# Side chains at the interface of a minibinder and glucosamine 6-phosphate N-acetyltransferase

The target is glucosamine 6-phosphate N-acetyltransferase from Mucorineae: MPTYNNIRILHATTPKDFEKCLEVRQEVFINEQKHSVAIERDGLDDICQHWVAVCDKVNEDGTIDADYPIGNVRLMPKPDGVAKLGRLGVLSSARGLYVGQMLVKAFIEYCKKNEYTTIVLHAQNDKRGFYERAGFKVEEGDDEIFMESHTPHVRMWMRNL

The starting design is a 63-residue minibinder: MPTLEEMTQQALDKVERTFGLPEYRRQYDAFRRYILTRAERYAAKGTFDEEDYEELKAIYADI

A model of the two together, with the target as the first chain:
Amino acid sequence: MPTYNNIRILHATTPKDFEKCLEVRQEVFINEQKHSVAIERDGLDDICQHWVAVCDKVNEDGTIDADYPIGNVRLMPKPDGVAKLGRLGVLSSARGLYVGQMLVKAFIEYCKKNEYTTIVLHAQNDKRGFYERAGFKVEEGDDEIFMESHTPHVRMWMRNL
Amino acid sequence: MPTLEEMTQQALDKVERTFGLPEYRRQYDAFRRYILTRAERYAAKGTFDEEDYEELKAIYADI
């Protein structure tokens, strides 16, 4: 197995960095989770903000792939100061390295600095603990479980940023 | 229960109310495409039952 060194989060503001986001999304959501390309590439990327987690990948032969993408998250702006967190994905080979937490932290920091007051997301129901530890909550009266892509989800919020 | 066409129009009307000014043209075009792509997906199934309605209602609640 390769080693992932110097993990860092980039605000993907260039086409080159955005393509790295798409590489992660292709692997996690299309190849692994089997979502359709048409739903995954929904036409909203141009109005969204994106982050990519990159690293120095040390291959078994000792070569290093610089700026290797291992995680991604997308912010979709909504009215009234709301940011929707979506497309949070980490390569299966990079799970357990706190990459998801680092991505969510970068997302929240951006929201605070850019006049967002609220973050919303649709959590897979079995992943709500991850988001709770990051400060998101399922709200009373908004706790209905709903199906999305054949998987149970719940809405979670972070307010008063 | 509203039809797929009615739900689609309601979502499009919301986008118009929210992003209808010229300064929001990029957001307007992007959300319209999002809604229409979703509508085409459900329409291709050939049926639109209560489960489809509840799923799409949840999706559009966040627009």

The target's site combines nonpolar side chains (Ile39, Leu44, Ile47, Met76, Pro79) with charged ones (Asp42, Lys78, Lys84, Glu148). The binder's first helix rests on target Pro79, its second crosses target Leu44 and Ile47, and its third reaches target Lys84. All structures and outcomes here are computed predictions, plausible but untested by experiment.

## The third helix

Round 1. Should we expect the swap Ala61Asn to keep, gain or lose binding?

Prediction: a large gain. In the binder's third helix, Ala61 only grazes target Lys78 and Arg155, while Asn61 brushes target His122, Phe146 and Glu148. Binder Glu55 now meets target Ile39 and the backbone of binder Ile63 hydrogen-bonds to target Lys78, though binder Ala58 leaves target Phe146. The benefit may come from how the whole helix settles. This variant becomes the current lead.

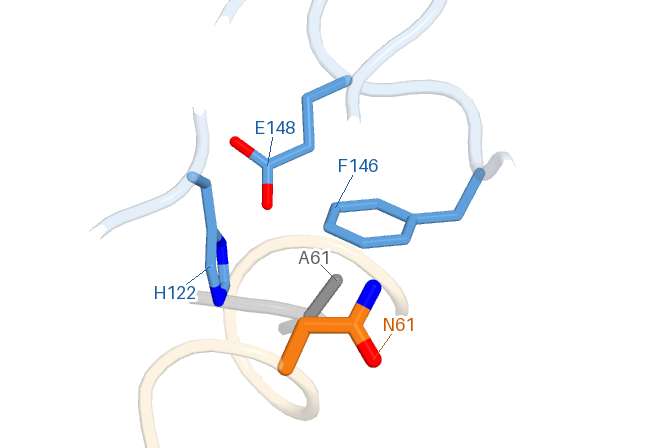
Ala61Asn, with the old side chain in gray, the new one in orange, and target His122, Phe146 and Glu148 in blue. These views use one predicted model apiece and draw its polar contacts as dashes; a bond that most other predictions lack is treated as absent in the text.

## The second helix and the loop before it

Round 2. Does Arg38His raise or lower affinity relative to the current lead?

Prediction: affinity falls sharply, so the swap is dropped. Binder Arg38 lies against target Ile39, and the variant cannot be placed reliably on the target. Histidine is shorter and usually neutral, which may suit these particular surroundings poorly.

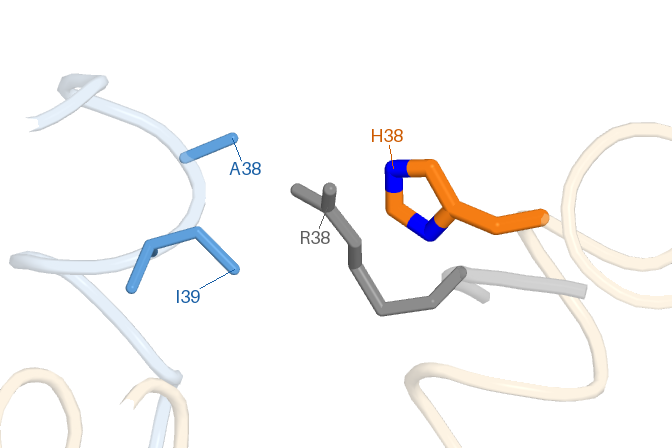
Arg38His beside target Ala38 and Ile39.

Round 3. Would Tyr24Asn hurt how the binder sticks?

Prediction: yes, badly. The binder's loop residue Tyr24 rests on target Pro79, and with asparagine no convincing bound arrangement emerges. Aromatic rings pair well with proline, and a small amide probably cannot replace that surface. Tyrosine stays.

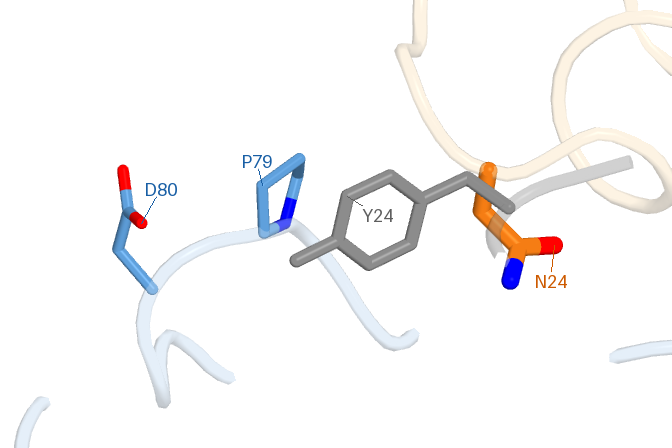
Tyr24Asn near target Pro79 and Asp80.

## Across the binding face

Round 4. How does Tyr24Pro + Arg26Lys + Phe31Tyr + Asp62Gln affect the favorability of binding?

Prediction: it drops steeply, and the lead stands. In the lead, binder Tyr24, Arg26 and Phe31 cover target Pro79, Ile47, Leu44 and Met76, while binder Asp62 forms a salt bridge with target Lys84. The variant has no dependable placement. Losing the aromatic ring at 24 or the charge at 62 could matter, but the four swaps cannot be separated.

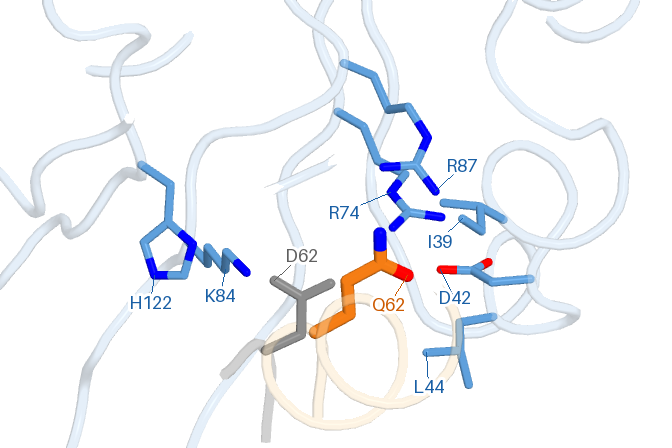
Asp62Gln among target residues including Asp42, Arg74, Lys84 and His122.

Round 5. Is Phe19Trp + Glu51Arg likely to keep, gain or lose binding?

Prediction: it loses binding, and neither swap is kept. On the binder's first helix, the larger Trp19 retains target Pro79 and adds target Lys78. On the third, Arg51 gives up the contact that Glu51 makes with target His150. Either the added bulk or the charge reversal could be responsible.

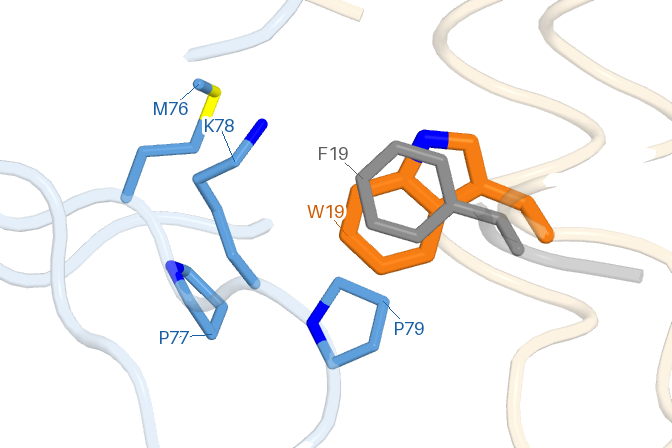
Phe19Trp alongside target Met76, Pro77, Lys78 and Pro79.

Round 6. Which way does affinity move with Tyr24Ile + Gln27Arg?

Prediction: far down, leaving the lead in place. Binder Tyr24 covers target Pro79, and binder Gln27 touches target Ile47 while hydrogen-bonding to the backbone of target Pro77. Where the variant sits is uncertain. This is another loss involving that tyrosine, though the long, charged arginine may contribute.

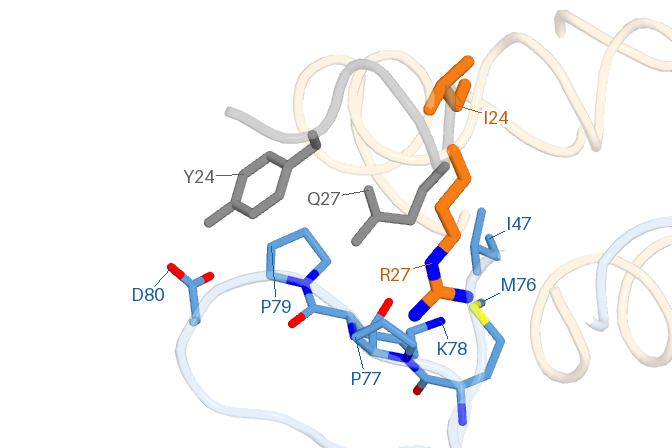
Tyr24Ile + Gln27Arg with target Ile47 and the stretch from Met76 to Asp80.

Round 7. Would Arg38Lys + Arg41Lys + Asn61Arg + Asp62Glu weaken the binder's hold?

Prediction: yes, greatly, so all are discarded. In the lead, binder Arg38 meets target Ile39, binder Arg41 skims target Ala38, and binder Asn61 and Asp62 sit by target Glu148 and Lys84. The variant yields no trustworthy complex. Three swaps preserve charge, so side-chain length may matter, but the new arginine at 61 is equally suspect.

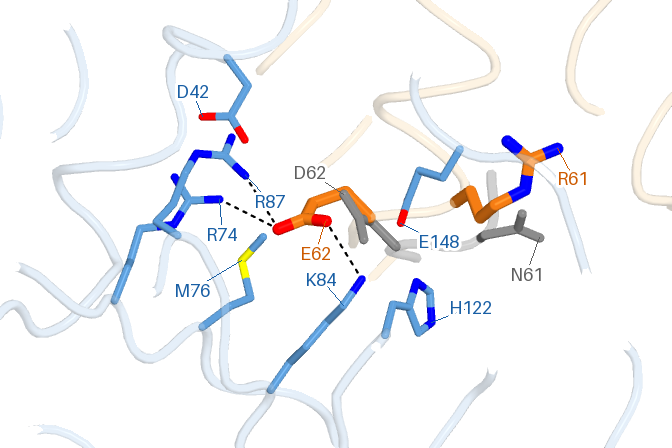
Asn61Arg + Asp62Glu near target Arg74, Lys84, His122 and Glu148.

Round 8. What happens to the favorability of binding with Thr18Leu + Arg41Ile?

Prediction: it goes down, and the lead is unchanged. Binder Thr18 sits against target Pro79, which Leu18 hardly touches. Binder Ile41 loses the arginine's faint contact with target Ala38. Both side chains are more hydrophobic, yet neither packs better.

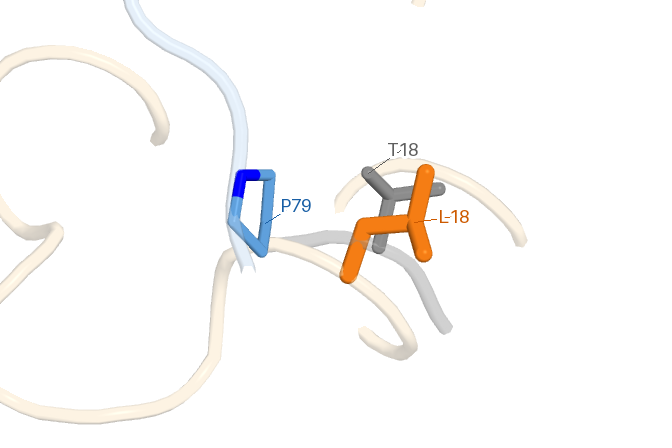
Thr18Leu next to target Pro79.

## The middle and end of the second helix

Round 9. Do we expect Phe31Tyr + Tyr34Ala to keep, gain or lose binding?

Prediction: a large gain, and both swaps enter the current lead. Binder Tyr31 covers target Leu44 and Met76 just as phenylalanine does. Binder Tyr34 presses on target Asp42, whereas Ala34 only grazes it and target Leu44. Elsewhere, binder Phe19 reaches target Lys78, binder Gln27 settles against target Pro77, and binder Tyr24 hydrogen-bonds to the backbone of target Asp80. Removing a bulky ring may let the binder seat better, although neither swap is tested alone.

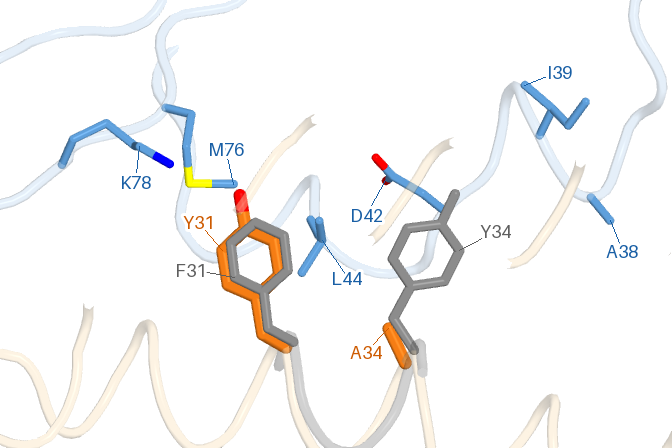
Phe31Tyr + Tyr34Ala facing target residues including Asp42, Leu44 and Met76.

Round 10. Does Tyr42Ile gain or lose affinity against the current lead?

Prediction: neither, and it is not adopted. Binder position 42 makes no lasting contact with the target in either form, which probably explains the indifference.

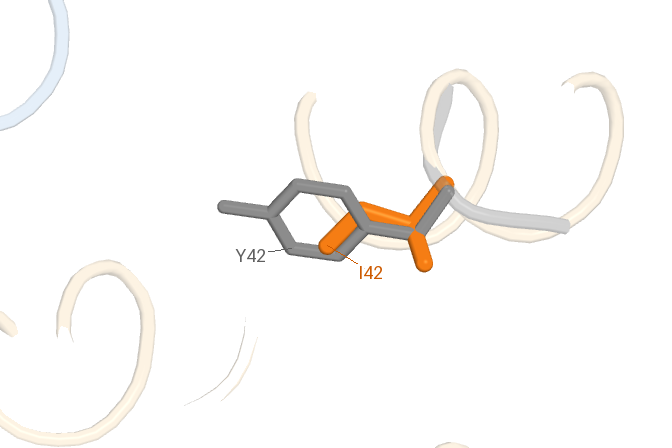
Tyr42Ile, with no target residue near enough to draw.

Round 11. Would Arg38Lys hurt binding?

Prediction: no, it has little effect, and arginine stays. Binder Arg38 now hydrogen-bonds to the backbones of target Ala38 and Arg41 and leans on target Asp42. Lysine, also a flexible donor, keeps only the bond to target Ala38, suggesting that the other contacts add little.

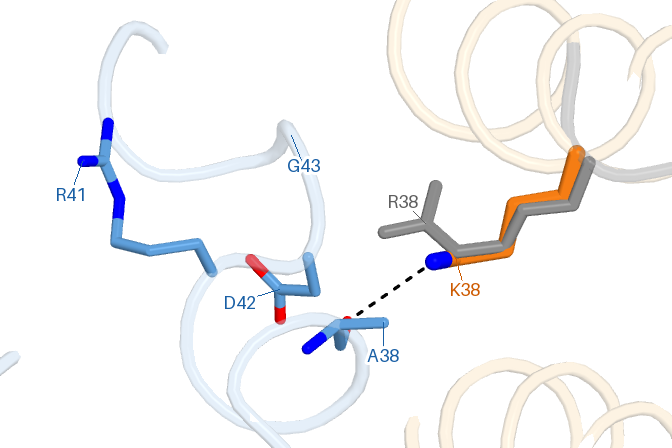
Arg38Lys beside target Ala38, Arg41, Asp42 and Gly43.

Round 12. How does the favorability of binding respond to Ala30Leu + Arg38Lys + Glu51Lys + Glu55Asp?

Prediction: it falls a long way, so the lead holds. Binder Ala30 fits against target Ile47, but Leu30 meets target Asp42 and Leu44 in a shifted complex. Binder positions 38 and 55 disengage, position 51 remains marginal, and hydrogen bonds to the backbones of target Asp46 and Asp80 vanish. Leucine may wedge the helix out of place, though the other swaps could share the blame.

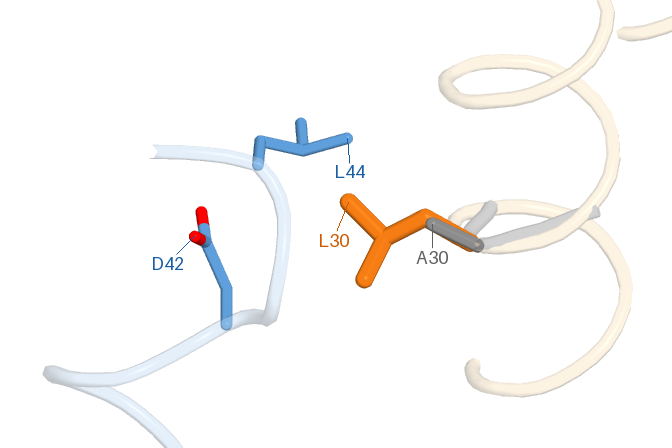
Ala30Leu with target Asp42 and Leu44.

## Around target Ile47 and Pro79

Round 13. Should Phe19Val + Gln27Thr keep, gain or lose binding?

Prediction: it loses binding and is set aside. Binder Val19 keeps target Pro79 but not Lys78, and binder Thr27 keeps target Ile47 but not Pro77. Binder Thr18 also leaves target Pro79. The shorter side chains seem to lack reach, despite a new hydrogen bond from binder Tyr31 to target Lys78.

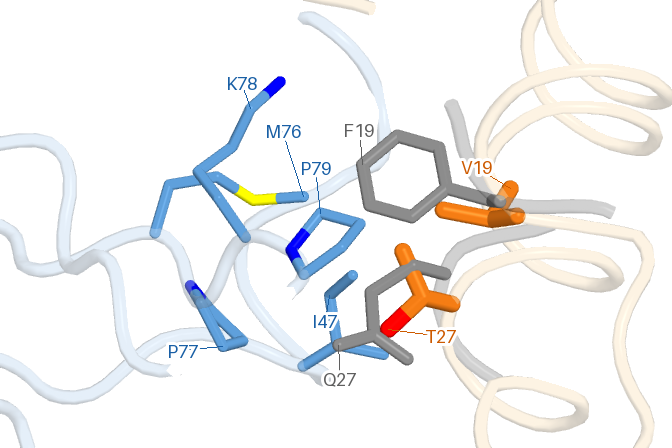
Phe19Val + Gln27Thr near target Ile47, Pro77, Lys78 and Pro79.

Round 14. Is affinity higher or lower with Tyr24Glu + Arg26Ser + Glu55Tyr + Ile63Thr?

Prediction: much lower, and nothing carries forward. Binder positions 24, 26 and 63 lose their hydrogen bonds to target Asp80, Asp46 and Lys78, respectively, and retain only glancing contacts. Position 55 trades target Ala38 and Ile39 for packing and a backbone hydrogen bond at target Asp42, apparently too little to compensate.

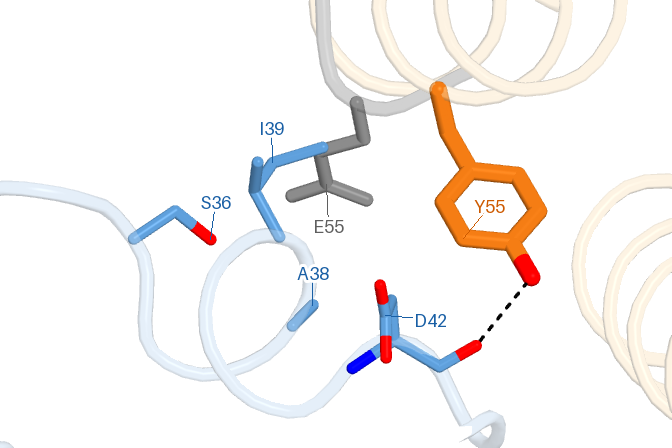
Glu55Tyr among target Ser36, Ala38, Ile39 and Asp42.

Round 15. Would Arg26Lys + Arg38Val loosen the binder's grip?

Prediction: no, it is about the same, and the lead is retained. Binder Lys26 still touches target Ile47 but loses the bond to the backbone of target Asp46. Binder Val38 has no stable partner, and the binder shifts. The contacts do not explain why this costs so little.

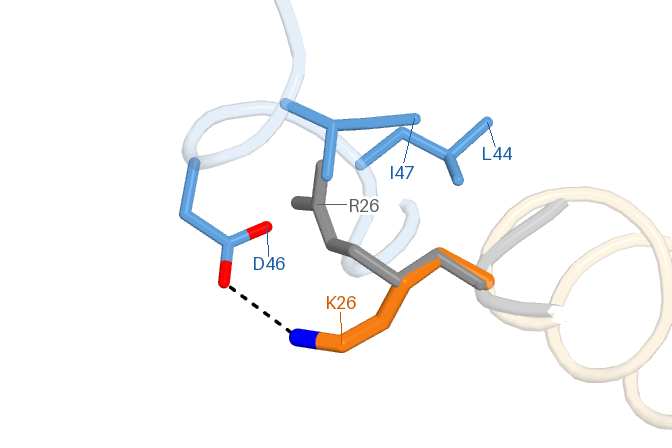
Arg26Lys by target Leu44, Asp46 and Ile47.

Round 16. How is the favorability of binding affected by Gln27Glu + Tyr31Phe + Arg38His + Tyr42Ile?

Prediction: it goes up, and all four swaps are kept. Binder Glu27 stays against target Ile47 and Pro77, though a carboxylate cannot donate glutamine's hydrogen bond. Binder Phe31 adds target Ile47 to its contacts, while binder Ile42 stays clear of the interface. Binder His38 lies against target Ala38 and Asp42, hydrogen-bonding to the latter's backbone. Binder Ala34 also settles onto target Leu44, and binder Asn61 bonds to target Glu148.

No single swap earns the credit. Notice, though, that the histidine so costly in round 2 is now accommodated, perhaps because position 34, one helical turn away, has become small.

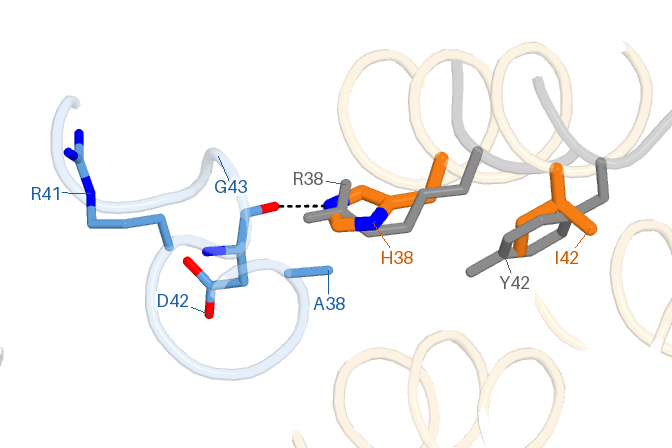
Arg38His + Tyr42Ile with target Ala38, Arg41, Asp42 and Gly43.

## The whole interface

The best design of the series, predicted to bind far better than the start, carries Gln27Glu + Tyr34Ala + Arg38His + Tyr42Ile + Ala61Asn: MPTLEEMTQQALDKVERTFGLPEYRREYDAFRRAILTHAERIAAKGTFDEEDYEELKAIYNDI

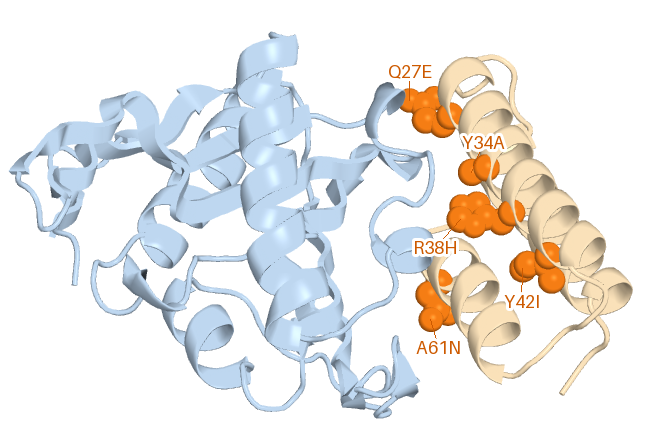
The final complex, with the target in pale blue, the binder in pale orange and side chains that differ from the start as orange spheres.

What does this target want from a binder? Around target Pro79, the predictions favor binder Tyr24, supported less directly by Thr18 and Phe19. Over target Leu44, Ile47 and Met76, they favor an aromatic ring at binder position 31, alanines at 30 and 34, and glutamine or glutamate at 27, although this evidence comes from combined swaps. On the binder's third helix they favor Asn61, alongside an Asp62 that pairs with target Arg74 and Lys84.

Binder position 42 accepts tyrosine or isoleucine, and the choice at 38 depends on the surrounding sequence. The predictions argue against removing the aromatic ring at 24 and, more tentatively, against bulk at 30 or 34, short side chains at 19 and 27, and replacing Asp62.